# Mutational analysis of a nanobody against a stress responsive alpha-beta barrel protein

A site that mixes nonpolar side chains with charges and exposed backbone poses a chemical problem: a binder must cover the greasy surface without leaving buried polar groups unpaired. Such a site, spanning helix, strand and loop, was studied on the stress responsive alpha-beta barrel domain-containing protein of Marinomonas mediterranea. All structures and binding effects were computed rather than measured.

Target sequence: MLQHYVVLKYQPETPESHINEFIARMRTLEKEIEHVKYLEIGRDELKEGRSWDLILIMKFESLDSLRAYQEHPKHQDIMRFNGVYVDNIAAIDYTI

Starting nanobody: EVQLVESGGGLVQAGGSLRLSCVASGITLSGDNIAWYRQPPGNERDWVATIFDDRTRVADSVKGRFTVSRDNAKNTLYLQMNSLEPEDTATYYCWDLWYRIWGQGTLVTVSS

Computed backbone of the complex, before any changes:
């Protein structure tokens, strides 16, 4: 299994409604794309200087499955919806 | 050799206008998340505007005065700054999120 972690930092003034809608769209995406074997979404609670805003924790069967997910039109639509609000993004990927 | 080079800064009177340019080399800007930030003297860098694909956002403090745009043929990001105020005095940087690179900045000074 490939573990896929993404952390997001949103721009100042990003509405809570935007973040909630992004989460809802990601939950729908999980149901629609078979390559997504696991999805956990977390909101940061501490809100300190080093804190980021949101984490996606995902599992895929392989690198090829992750690429198929990333290239899927529905994923690309969600990324366009979300991306203009994003201040910073980081990722880590490894095999279990 | 990915580079972002800002230009167009200078001294301008309050109420005036400037257009900043950020020229990219070694990458194609179309489709990237590219942003303008500014650093006022003695302060941290603040977000100003972002363009991603065909969508734009600007900070509330500059809404209605600043517009971000991109010219794909020239591989250039623009910041049109109108109705400039002394509080807009800062070094302006462009930032490519995907390549995680900053330009070197261009200084804008707004005199009252």
């Amino acid at each position: 299994m490939l573990q896929h972690y993404v952390v997001l930092k949103y721009q100042p003034e990003t509405p809570e409604s935007h973040i909630n809608e992004f989460i809802a769209r990601m939950r729908t995406l999980e149901k629609e794309i078979e390559h997504v074997k696991y999805l956990e979404i977390g909101r940061d609670e501490l809100k300190e200087g080093r804190s980021w805003d949101l984490i996606l924790i995902m599992k895929f069967e392989s690198l090829d499955s992750l690429r198929a997910y990333q290239e899927h039109p529905k994923h690309q639509d969600i990324m366009r919806f979300n991306g203009v609000y994003v201040d910073n993004i980081a990722a880590i990927d490894y095999t279990i | 050799e990915v580079q972002l080079v800002e230009s167009g800064g200078g001294l301008v009177q309050a109420g005036g206008s400037l257009r900043l340019s950020c020229v990219a080399s070694g990458i194609t800007l179309s489709g990237d998340n590219i942003a303008w930030y500014r650093q006022p003297p003695g302060n941290e860098r603040d977000w100003v505007a972002t363009i991603f694909d065909d969508r734009t956002r600007v900070a509330d403090s500059v809404k209605g005065r600043f517009t971000v745009s991109r010219d794909n043929a020239k591989n250039t990001l623009y910041l049109q700054m109108n109705s400039l105020e002394p509080e807009d005095t800062a070094t302006y940087y462009c930032w490519d999120l995907w390549y995680r690179i900053w330009g070197q900045g261009t200084l804008v000074t707004v005199s009252s």

Numbering was sequential along each chain and followed no antibody scheme. Every mutation was in the binder, and the contact partners named for binder residues belonged to the target. Each step modified the running best, initially the starting nanobody.

## Step 1: N33V, R100Q

N33 (CDR1) had hydrogen-bonded to the target's G83 and V86 backbone, and R100 (CDR3) to N88 and the I89 backbone. Relative to the running best, the variant was predicted to bind better, and it was carried forward. V33 rested against G83, Q100 kept the N88 bond, and the binder's L97 reached V86. Added nonpolar contact may have outweighed the lost hydrogen bonds.

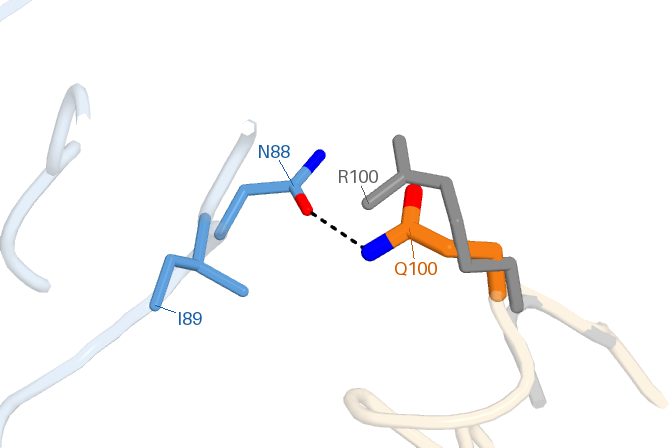
R100Q beside target N88 and I89, with the old side chain gray, the new one orange and target residues blue. Here and below, any dashes link polar atoms that lie close in one sampled model; the description keeps to bonds found in a majority of the models.

## Step 2: L29V, F52Y, L97F

L29 (CDR1) had no stable partner, F52 (CDR2) lay against target R80 and G83, and L97 (CDR3) against V86, N88 and I89. Predicted binding deteriorated sharply, and the variant was dropped. No reliable pose emerged, so contacts offered no explanation.

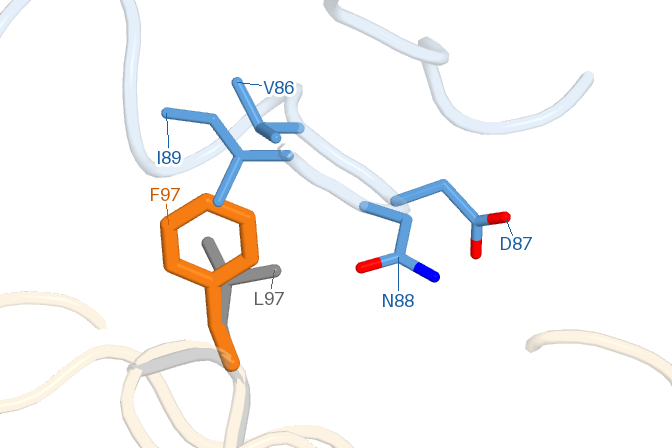
L97F overlaid on the earlier pose, with target V86, D87, N88 and I89.

## Step 3: G31D, L97F

G31 (CDR1) lacked persistent contacts, while L97 met target V86, N88 and I89. In this variant, the modelled hold on the target was much weaker, and it was discarded. The complex was again uncertain; the shared L97F was a suspect, but had not been tested alone.

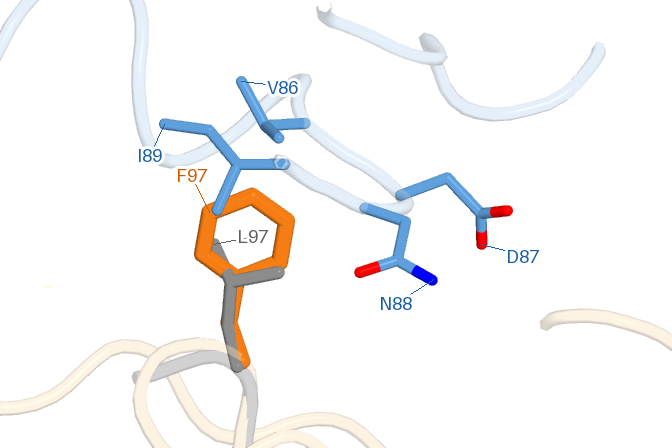
L97F superposed on the earlier pose, near target V86 through I89.

## Step 4: T50I, F52Y, A59I

In CDR2, T50 had hydrogen-bonded to target Q11 and touched V84, F52 had met R80 and G83, and A59 had grazed E13. The set was predicted to underperform the running best by far and was rejected. Isoleucine could not supply threonine's hydrogen bond, a possible cause that remained unconfirmed without a dependable pose.

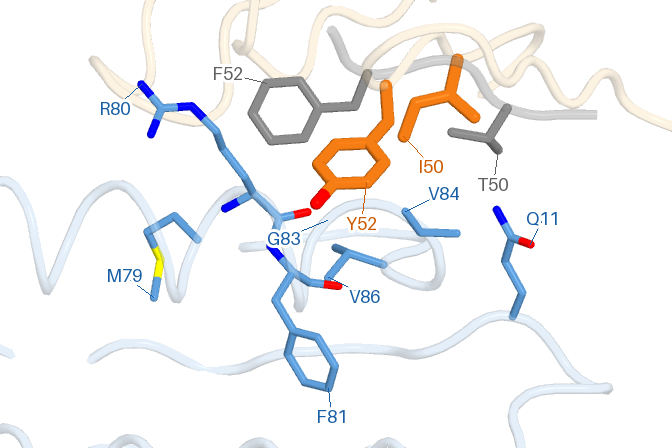
F52Y and T50I, with target residues including Q11, R80, G83 and V84.

## Step 5: F52Y, W95K

F52 had contacted target R80 and G83, and W95 (CDR3) had brushed D87 and N88. Following these mutations, the complex showed improved predicted binding, and both were kept. Y52 extended to M79 and K95 hydrogen-bonded to N88, although L97 lost I89. Broader helix coverage or a polar partner for the strand could have explained the gain.

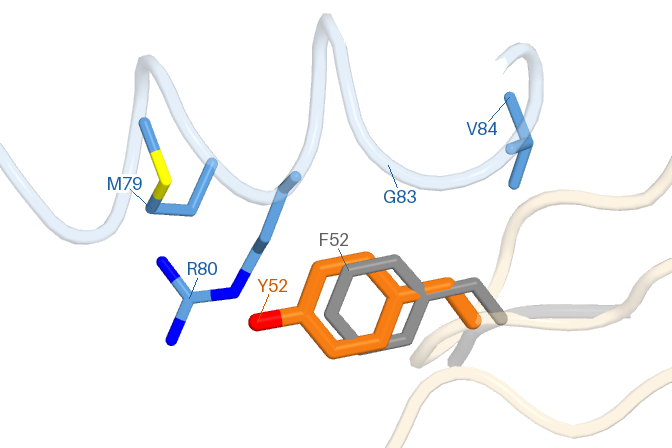
F52Y with target M79, R80, G83 and V84.

## Step 6: L97F, W98M

L97 had rested on target V86, and W98 (CDR3) had no regular contact. The computed verdict was strongly unfavorable, and the running best stood. F97 met G83 and V86, and M98 reached Q76, M79 and R80. However, the pose shifted: the binder's Y52 lost M79 and G83, and framework Y37 lost D87. These losses perhaps outweighed the gains.

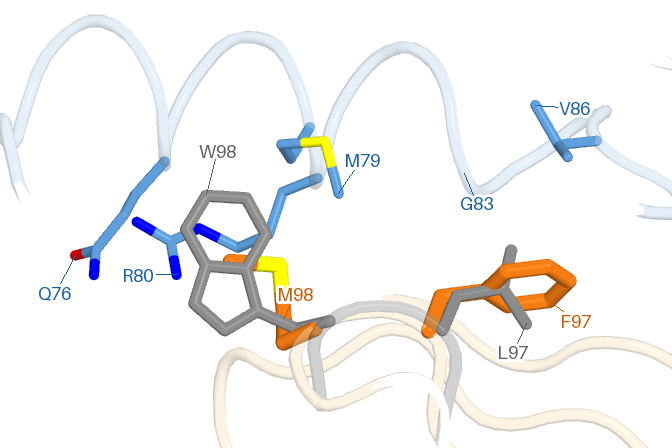
L97F and W98M near target Q76, M79, R80, G83 and V86, with the old binder overlaid on the new pose.

## Step 7: D32S, I34L, R55Q, W98M

Of these positions, only R55 (CDR2) had steady contacts, with target R80 and V84; D32 and I34 lay in CDR1. The variant was expected to bind better than the running best and replaced it. Q55 kept both contacts, M98 skimmed I89, and S32 and L34 remained unengaged. Removing a positive charge beside R80 may have relieved repulsion, though no mutation was isolated.

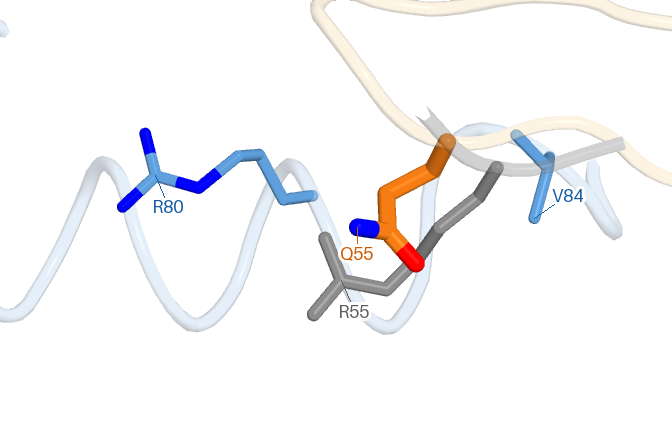
R55Q with target R80 and V84.

## Step 8: G31D, D53G, L97F

G31 had no lasting partner, D53 (CDR2) formed a salt bridge with target R80, and L97 touched V86 and D87. Binding was predicted to deteriorate greatly, so the set was abandoned. D31 found no partner, F97 added N88, and G53 scarcely reached R80. Losing the salt bridge without replacement was a plausible cause.

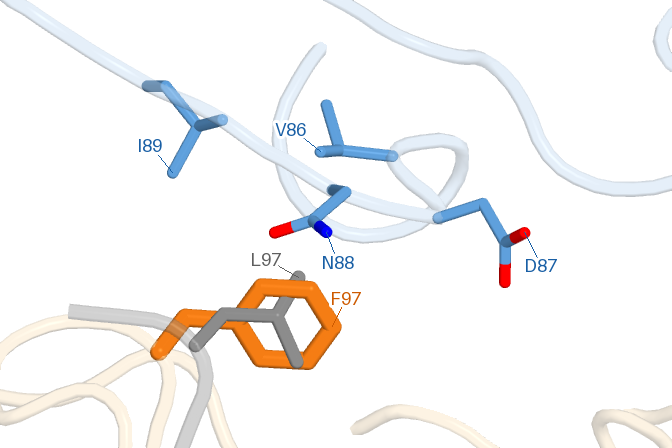
L97F with target V86, D87, N88 and I89.

## Step 9: Y52F, Q55I, T56I

In CDR2, Y52 had lain against target M79 and R80, Q55 against R80 and V84, and T56 marginally against V84. The variant's computed hold was far weaker, and it was not retained. Each mutation removed a polar group, but without a trustworthy pose the cause stayed unresolved.

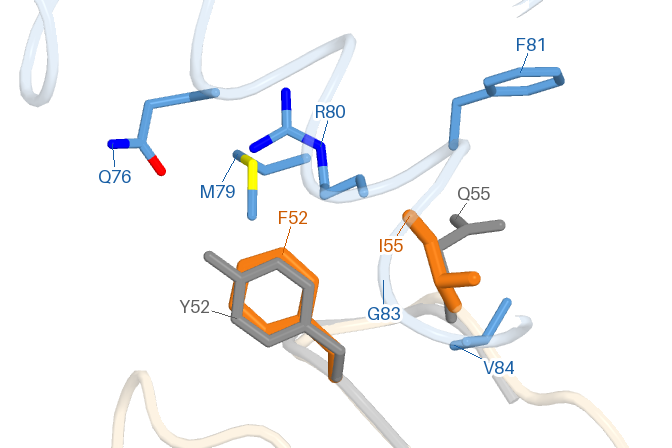
Y52F and Q55I overlaid on the earlier pose, with target residues including M79, R80 and V84.

## Step 10: G31D, L97F, Y99S

G31 and Y99 (CDR3) had no consistent contacts, and L97 met target V86 and D87. This set outperformed the running best in the prediction and was adopted. D31 made a backbone hydrogen bond with R80, F97 spread across M79, G83, V86 and I89, and S99 stayed unengaged. The binder's V33 gained R80 and G83, while D53 ceased leaning on R80.

Step 8 differed only in carrying D53G instead of Y99S. Phenylalanine therefore seemed to suit this nonpolar patch only when the surrounding loops let it settle there.

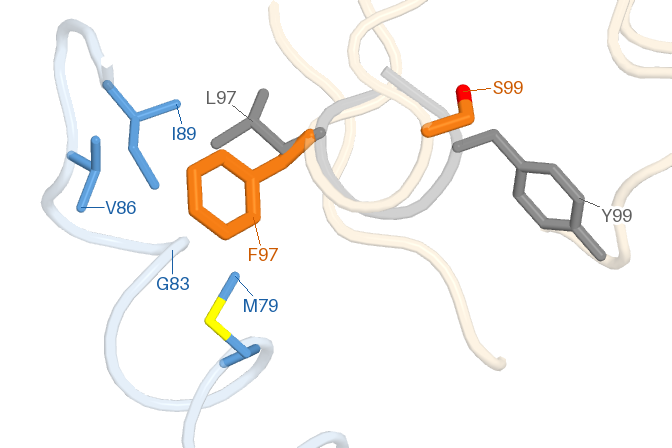
L97F and Y99S with target M79, G83, V86 and I89, the old binder superposed on the new pose.

## Step 11: T50S, Y52I, F97H

T50 had engaged target Q11 and V84, Y52 had covered R80 and V84, and F97 had spanned the nonpolar patch. Following these mutations, predicted binding was severely impaired, and they were discarded. No credible pose was found; reduced nonpolar coverage was only a conjecture.

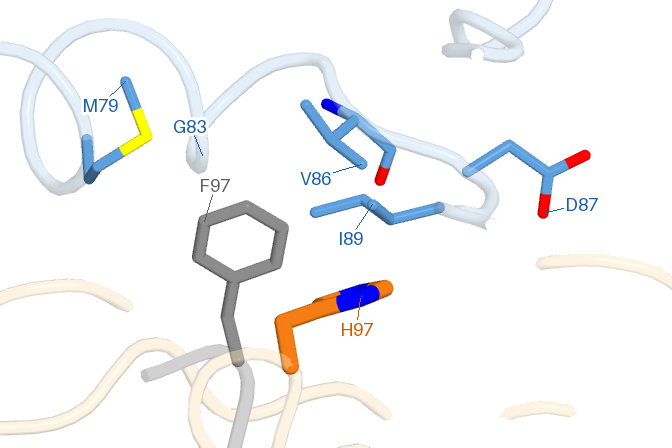
F97H with target M79, G83, V86, D87 and I89.

## Step 12: D31N, Y52D, F97M

D31 had its backbone bond with target R80, Y52 touched R80 and V84, and F97 covered M79, G83, V86 and I89. The modelled verdict was decidedly unfavorable, leaving the running best unchanged. N31 kept the bond and D52 formed a salt bridge with R80, but M97 only grazed G83, V86 and D87. The ion pair apparently could not compensate for losing both aromatic rings.

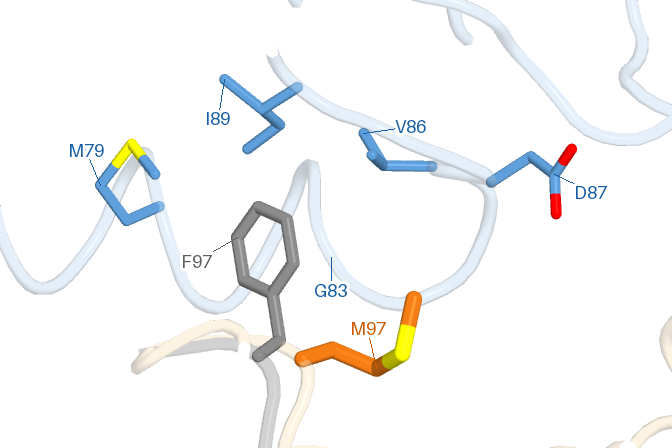
F97M with target M79, G83, V86, D87 and I89.

## Step 13: D31L, Y52F, R57H

D31 and Y52 had the same partners as before, while R57 (CDR2) hydrogen-bonded to target Q11 and the P12 backbone and lay along V84 and Y85. The variant was predicted to bind worse than the running best and was dropped. L31 and F52 preserved their contacts. H57 kept V84 and Y85 but lost both hydrogen bonds, likely because it was too short.

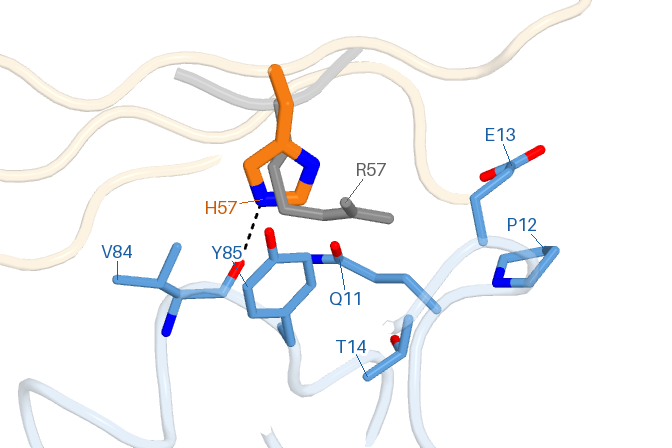
R57H with target Q11 through T14, V84 and Y85.

## Step 14: L29V, D53G, T56I

None of these residues, in CDR1 and CDR2, now had a steady target contact. Predicted binding improved, and the set was carried forward. The replacements were equally unengaged, and D31 lost its bond with target R80, so contacts did not explain the gain. Unlike in step 8, D53G had no salt bridge to break.

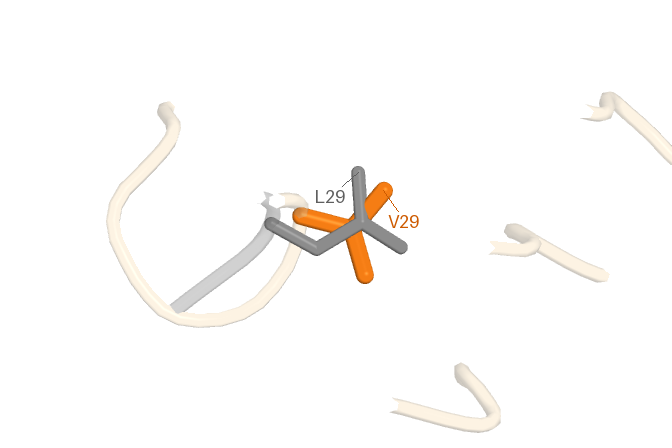
L29V, with no target residue close enough to be drawn.

## Step 15: D31E, V33L, T50I

D31 had skimmed target R80, V33 had met R80 and G83, and T50 had engaged Q11 and V84. The variant's predicted hold was weaker, and it was rejected. E31 had no partner, L33 kept only G83, and I50 kept V84 but lost the Q11 bond. The binder's F97 also lost G83, suggesting that added bulk disturbed the fit.

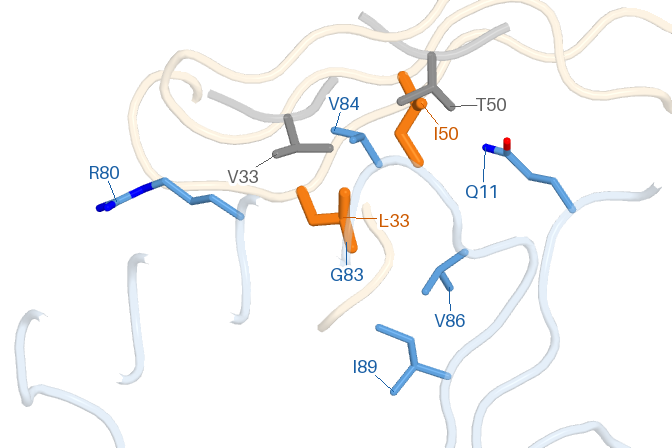
T50I and V33L, with target residues including Q11, R80, G83 and V84.

## Step 16: D31P, R57L

D31 had lightly touched target R80, and R57 had bridged Q11 and P12 to V84 and Y85. The pair was computed to underperform the running best substantially and was not kept. P31 still grazed R80. L57 retained V84 and Y85 but lost both hydrogen bonds, and T50 lost its bond to Q11. As with histidine, packing alone seemed insufficient.

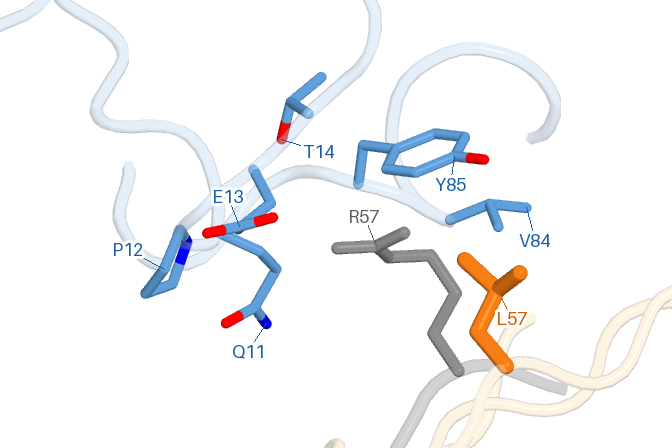
R57L with target Q11 through T14, V84 and Y85.

## The resulting design

The best design came from step 14 and accumulated the mutations of steps 1, 5, 7, 10 and 14. It had a confidently modelled interface and was predicted to bind far better than the start.

Final sequence: EVQLVESGGGLVQAGGSLRLSCVASGITVSDSVLAWYRQPPGNERDWVATIYGDQIRVADSVKGRFTVSRDNAKNTLYLQMNSLEPEDTATYYCKDFMSQIWGQGTLVTVSS

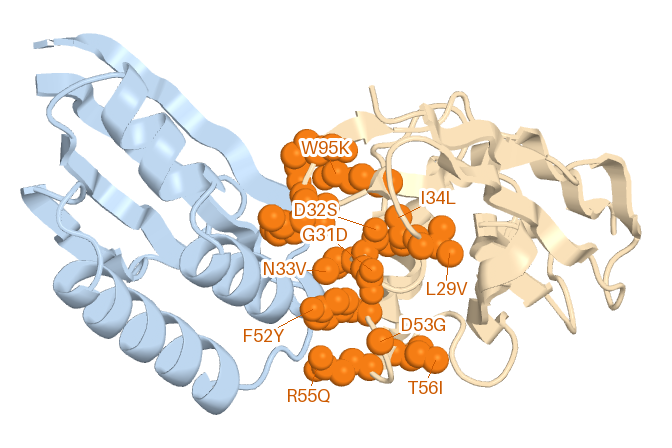
The final complex, with the target pale blue, the binder pale orange and side chains differing from the start as orange spheres.

## What the predictions favored

The predictions favored nonpolar coverage of the target's helix: compact V33 against R80 and G83, aromatic Y52 over R80 and V84, F97 across M79, G83 and V86, and flexible M98 along Q76, M79 and R80. Neutral Q55 and Q100 rested against target V84 and I89, respectively.

Polar anchors bordered this patch. The binder's T50 supplied a hydroxyl for Q11, long R57 bonded to Q11 and the P12 backbone, and Y37 bonded to the D87 backbone, while framework W47 lay against Q11.

Because mutations came in groups, individual preferences remained inferences. The predictions argued against removing the hydrogen-bonding groups at binder positions 50 and 57, enlarging V33, or giving up the rings at 52 and 97 together, even for a salt bridge.